User: The target is a response regulator from Hymenobacter, possibly a single domain of it.

Target sequence: MLPFHVLLIEDACIFQYGLSWQLAAWGFQHVVVASTSQEAVRAAARQRPDLILVSASLKGTPGGLETVRLIQQQYASLIPVLVLQDYRPGGEPQVLPSQLLNYRCLPKPPTVEELQEGVELSIRDLALATVS

Starting minibinder: QPLPSPPDLVREVVTLEVGGKRKKVMMFYPPNAKPEEIDRVKAVIRKGRTPLGVKIFDADEDPPEDPVAVLRALRAQ

The predicted pose of the binder on its target:
Amino acid sequence: MLPFHVLLIEDACIFQYGLSWQLAAWGFQHVVVASTSQEAVRAAARQRPDLILVSASLKGTPGGLETVRLIQQQYASLIPVLVLQDYRPGGEPQVLPSQLLNYRCLPKPPTVEELQEGVELSIRDLALATVS
Amino acid sequence: QPLPSPPDLVREVVTLEVGGKRKKVMMFYPPNAKPEEIDRVKAVIRKGRTPLGVKIFDADEDPPEDPVAVLRALRAQ
């Protein structure tokens, strides 16, 4: 079985830990946390991620969404992305990640069930793409 | 980097109002979590959601203190 690599791009300490701990509890052994765009790009260059979790509110320049766009462009690959963001009271994402092509949005912080579904769907999409 | 175990986390129990009822909320976070990050989690809970790293109890319940019971509470979600 090939290792599955997750890149978590998040600068809020509470969410870095909560997300990483939950992924580790599910058996993900290769989770890399990046707190800045520069860290994320360097981590992605060292090891291609199979899944990216990114905060839409990542501080600094470039922001989280642009950072992921650069990583996907670097690999000429639609690496699946889970975009963590605030939702408006009406159930709409606060930020529309129109610059990304292969993403799902999750509330920040997600529930365990929301994160599980997002991860499972992203893995399923990746498996279907590799079979073709 | 290896993740710290739950015993290395700050355990906070606060009473919050959820849907007009008082609930005891047990939260776990690293010691350097910023107050605004913690407040954001509390705001989500007040809206009736149970985010990662949180367990909600009725006002008359006593959240567990024992490390094994704490780990089970986190894993039950």

Advisor: The structures and outcomes here all come from computer prediction, and none is measured in an assay.

User: Does R40Q make this a better or a worse binder in the predictions?

Advisor: A better one, as predicted. In the binder's first helix, R40 touches target F15 and K108 and forms a salt bridge with D86, but puts its positive charge near that of K108. Neutral glutamine keeps the F15 contact. Removing the repulsion probably outweighs losing the salt bridge. R40Q is carried forward.

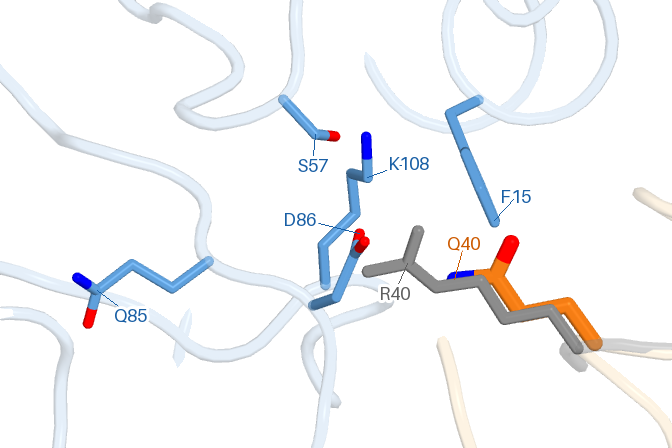
R40Q near target F15, D86 and K108, with the old side chain gray, the new one orange and target residues blue. In every panel, a dashed line is a polar contact in that particular model; the text follows the consensus of the predictions, so the two can differ.

User: So if I introduce L3R and L52R, does predicted binding go down?

Advisor: Yes, it drops sharply, and the model cannot place the binder reliably. Both leucines sit in binder loops, L3 against target W21 and A25, and L52 against L19, P110 and V112. Charged arginine probably suits these nonpolar surfaces poorly, though either mutation could be responsible. Neither is kept.

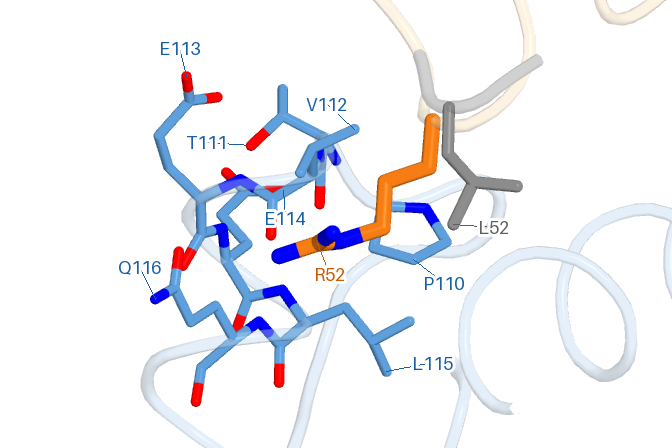
L52R beside target P110, V112 and L115, with the variant laid onto the earlier pose.

User: Is the variant with Q1T and P30Y a predicted upgrade or downgrade?

Advisor: A large predicted downgrade, with no dependable bound structure. Binder Q1 only grazes target Q29, whereas P30, in a loop, rests against target C13, I14 and Y17. Replacing that compact, rigid ring with bulky tyrosine is the likelier cause, but the pair cannot be separated. Both are dropped.

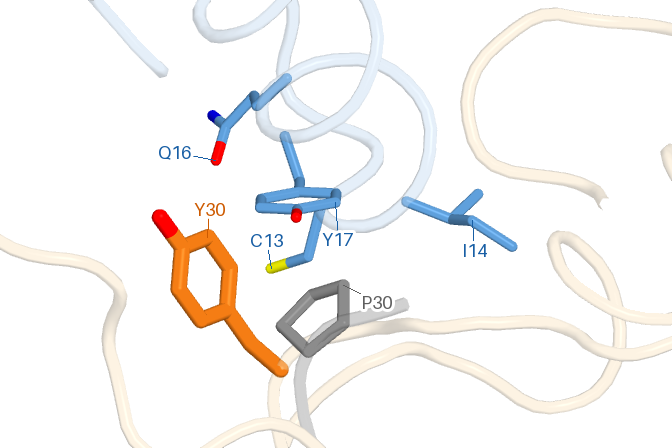
P30Y beside target C13, I14 and Y17.

User: Does Y29W impair modelled binding?

Advisor: Yes, modelled binding is impaired. On the binder's second strand, both tyrosine and tryptophan lie against target I14. The larger ring finds no new partner and may fit less well, but the contacts do not explain the loss. Y29 stays.

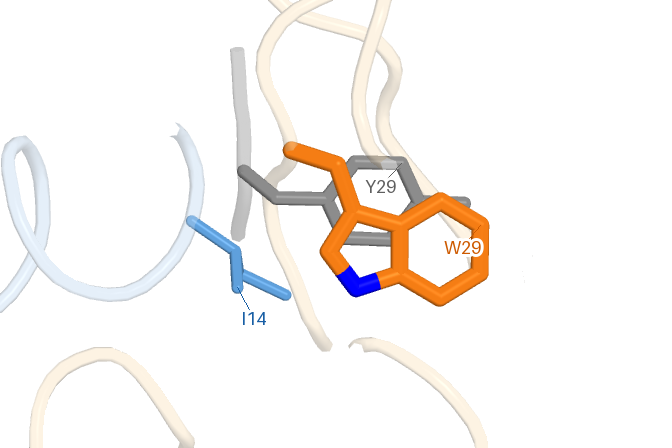
Y29W next to target I14.

User: Up, down or flat: how does K47A affect predicted binding?

Advisor: Up, in the prediction. K47, in the binder's first helix, touches target P89, while alanine touches Y87 instead. A small methyl group may settle against this target loop more easily than a long, charged chain. K47A joins the best design so far.

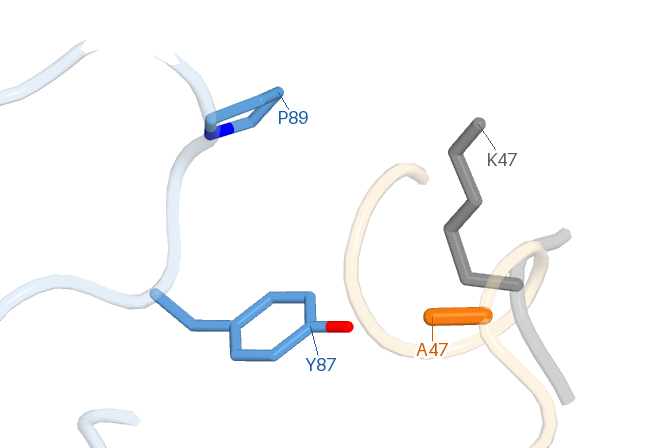
K47A near target Y87 and P89.

User: Are N32L and I38K together a neutral change for computed binding?

Advisor: No, they are computed to be highly detrimental, leaving the binder's placement uncertain. Its loop residue N32 contacts target C13, and its helix residue I38 brushes I14. Lysine may disturb the helix's nonpolar packing, or leucine may unsettle the loop. Neither is retained.

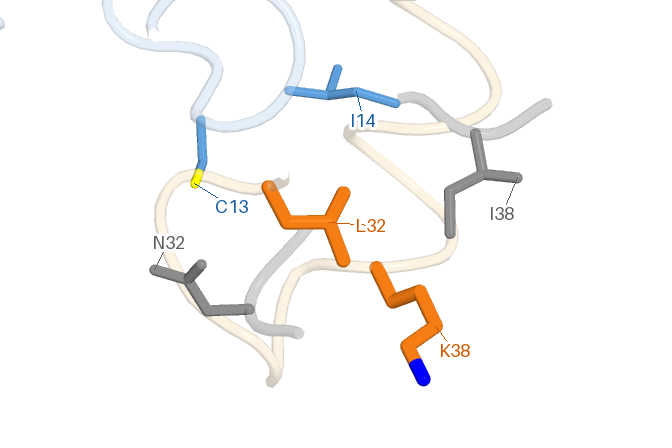
N32L and I38K near target C13 and I14, with the variant laid onto the earlier pose.

User: Do A33E and L52F give a better or a worse predicted binder?

Advisor: A far worse one in the model, which finds no trustworthy arrangement. Binder A33, in a loop, skims target C13 and I14. L52 nestles among target L19, Q22, P110 and V112, with a backbone hydrogen bond to P110. Phenylalanine may be too bulky there, or glutamate unwelcome beside I14. Both are discarded.

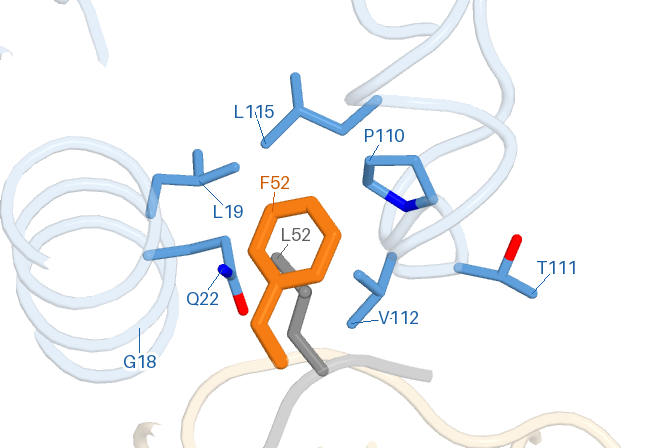
L52F among target L19, Q22, P110 and V112.

User: If I introduce P4R, does expected binding go down?

Advisor: No, it is expected to hold about steady. P4, in the binder's N-terminal loop, only brushes target Y17 and W21, and arginine makes no lasting contact. There seems little to lose here, and the best design so far keeps P4.

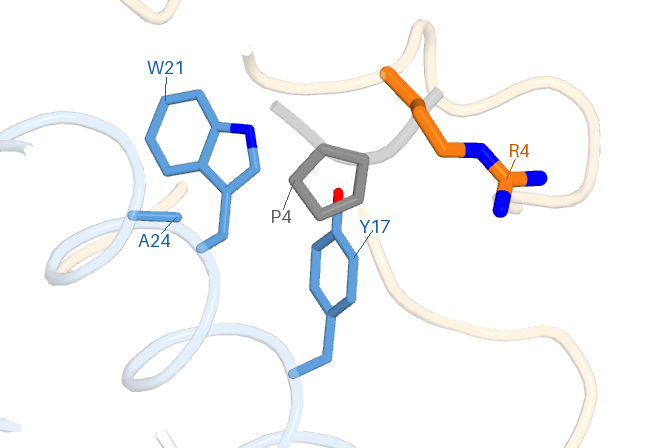
P4R near target Y17, W21 and A24.

User: Is the E37I variant an upgrade or a downgrade in the model?

Advisor: A steep predicted downgrade, without a reliable docking position. E37, in the binder's first helix, touches target A12 and I14 and hydrogen bonds to the backbone of C13 and I14. A carboxylate suits exposed backbone NH groups, and isoleucine's side chain cannot accept such bonds. This single mutation probably removes an anchor, so E37 stays.

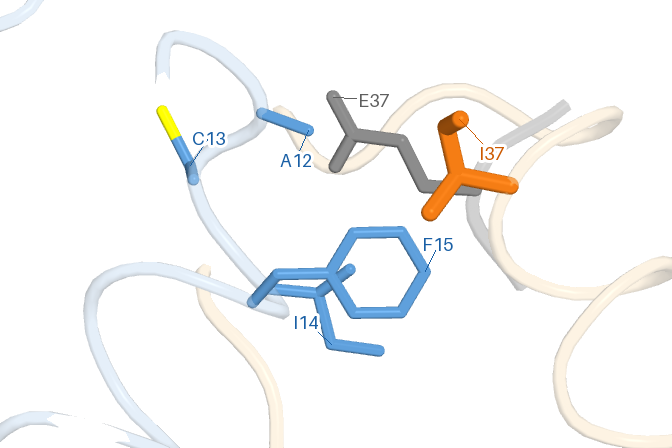
E37I beside target A12, C13, I14 and F15.

User: Do L9F and L52Y impair predicted binding?

Advisor: Yes, predicted binding is badly impaired. At binder loop position 9, phenylalanine touches target Y17 just as leucine does. Y52 retains target L19 and P110 and picks up G18 and P109, but loses Q22, V112 and the backbone hydrogen bond to P110. The large ring may displace its loop, although L9F could contribute. Neither goes forward.

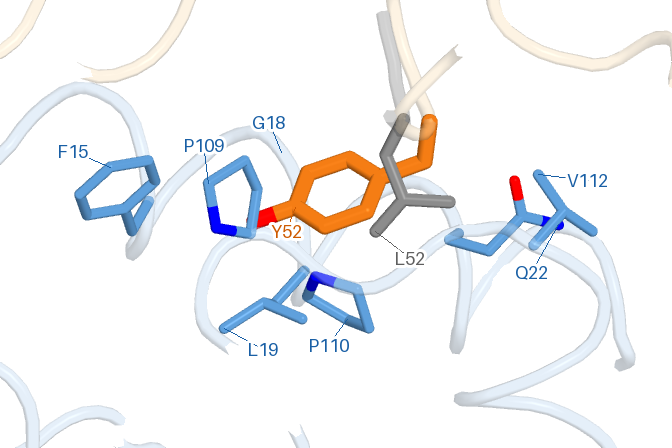
L52Y among target G18, L19, Q22, P109, P110 and V112.

User: Up, down or flat for computed binding with P51V?

Advisor: Down, as computed. Binder P51 lies against target P109, and valine keeps that contact while adding P110, so the contacts do not account for the decline. Proline's rigidity may help hold the loop that presents L52. P51 remains.

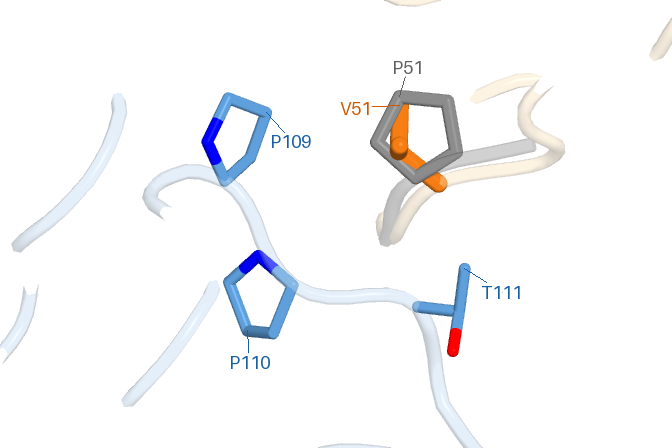
P51V beside target P109, P110 and T111.

User: Is combining G53D and F57L neutral for predicted binding?

Advisor: No, it is predicted to be beneficial. Binder loop position 53 goes from no stable contact to grazing target Y17 and G18. Position 57, on the third strand, makes no stable target contact either way, and binder L52 loses its packing against target P110. These contacts do not explain the gain or show which mutation supplies it. Both are carried forward.

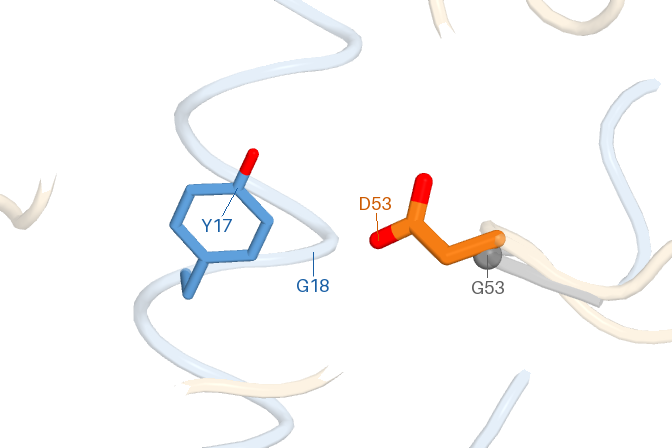
G53D near target Y17 and G18.

User: Do R11H and V44A make a better or a worse binder in the model?

Advisor: A better one, by prediction. Position 11, on the binder's first strand, has no persistent target contact before or after. In the first helix, V44 touches target Y87 and P109, and alanine keeps only P109. Meanwhile binder P7 gains target Y17, and L52 regains P110. The smaller side chain may let the binder settle closer, but the credit cannot be divided. Both enter the best design so far.

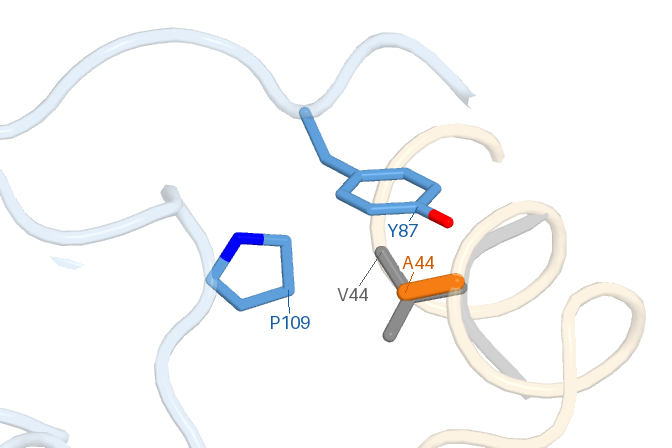
V44A beside target Y87 and P109.

User: So if I introduce L52V, does modelled binding go down?

Advisor: Yes, it drops in the model. Binder L52 now reaches target L19, Q22, P110, V112 and L115. Valine preserves the backbone hydrogen bond to P110, but nestles only against G18 and V112. It is probably too short to fill this largely hydrophobic pocket. Leucine stays.

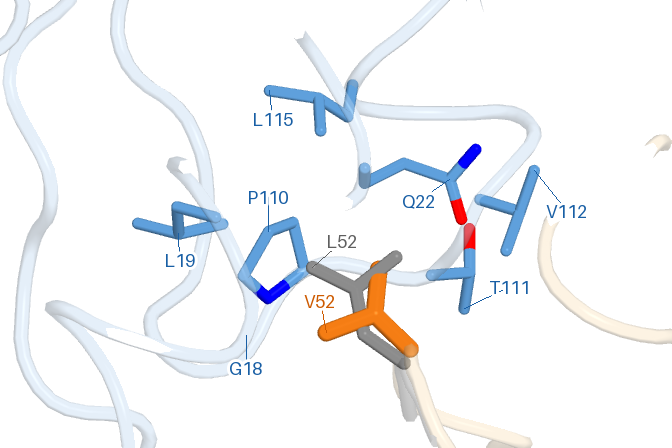
L52V among target G18, L19, Q22, P110, V112 and L115.

User: For predicted binding, is P4A an upgrade or a downgrade?

Advisor: Neither; it is predicted to be a sideways move. Proline and alanine both just graze target W21. As with P4R, this binder position seems to matter little, and the mutation is not adopted.

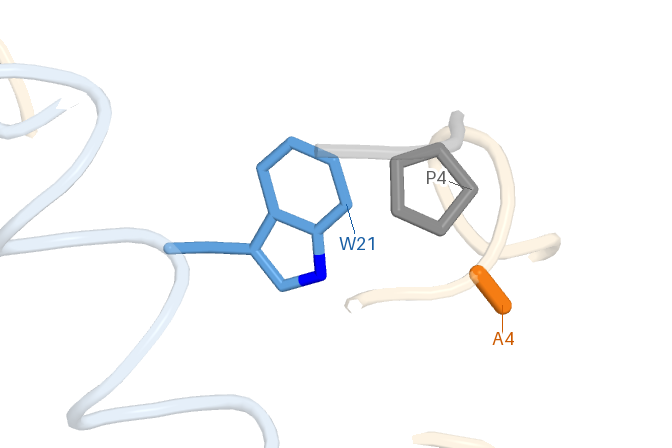
P4A near target W21.

User: Does L52P impair expected binding?

Advisor: Yes, binding is expected to suffer. Of leucine's target partners, proline keeps only V112, and the backbone hydrogen bond to P110 disappears. Proline is short and has no backbone NH to donate, which plausibly explains these losses. Elsewhere, target Y17 trades binder P7 for P4. L52 is retained.

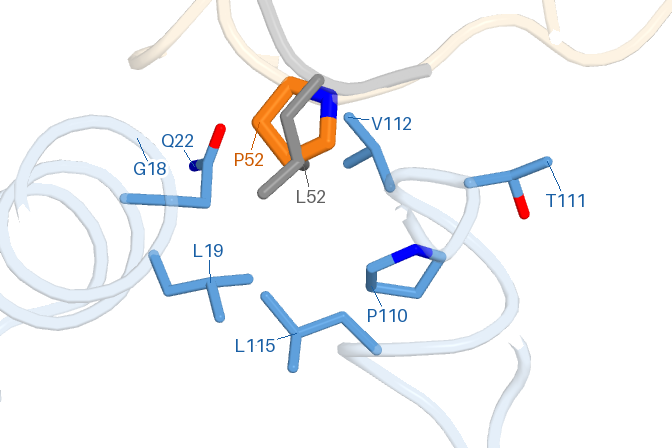
L52P among target L19, Q22, P110, V112 and L115.

User: Up, down or flat: what is predicted for S5D with D53N?

Advisor: Down, in the prediction. Before and after, binder loop positions 5 and 53 only skim target W21 and G18, respectively. Binder L71 gains target W21, while L52 loses target L115. A shallower seat for L52 might matter, but the cause is unclear and neither mutation is isolated. Both are left out.

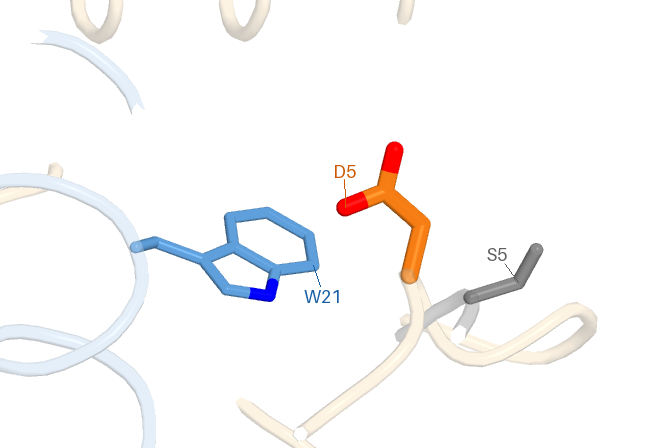
S5D near target W21, with the old binder laid onto the new pose.

User: Which design is best overall?

Advisor: The one carrying R11H, R40Q, V44A, K47A, G53D and F57L. It is predicted to bind far better than the start, and its interface is modelled with confidence.

Final sequence: QPLPSPPDLVHEVVTLEVGGKRKKVMMFYPPNAKPEEIDQVKAAIRAGRTPLDVKILDADEDPPEDPVAVLRALRAQ

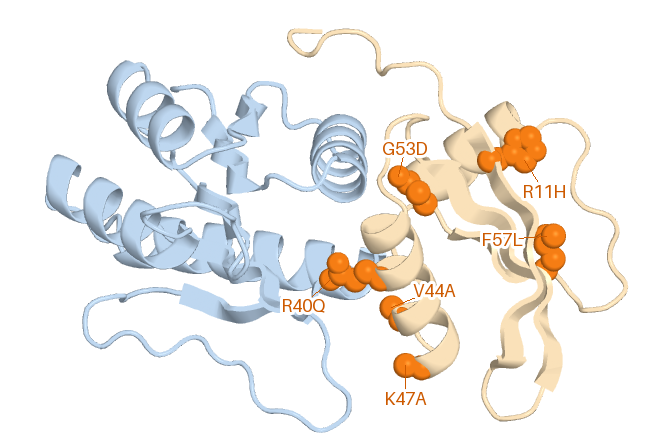
The final complex, with the target pale blue, the binder pale orange and the side chains that differ from the start as orange spheres.

User: What does this target want from a binder?

Advisor: The predictions favor leucine at binder position 52, filling the pocket of target L19, Q22, P110, V112 and L115 while its backbone bonds to P110. Valine and proline do worse, and arginine, phenylalanine and tyrosine each appear in much poorer double variants. Nearby, rigid P51 suits target P109. Binder R49, never varied, forms a salt bridge with target E114 and a hydrogen bond to the P109 backbone.

Along the first helix, they favor glutamate at 37 to accept hydrogen bonds from the backbone of target C13 and I14. Position 40 does better neutral and polar: in the final model, Q40 touches target F15 and hydrogen bonds to D86 and the K108 backbone. Small alanine suits 47, facing target Y87, and fits at 44, facing P109, though that mutation comes only in a pair.

Binder Y29 and P30 cover target I14, while L3, P6, P7 and R75 lie along the aromatic patch of target Y17 and W21. Position 4 tolerates both replacements tried.

The predictions argue against positive charge beside target K108, a nonpolar side chain at binder position 37, tryptophan at 29, valine at 51, and giving up leucine at 52.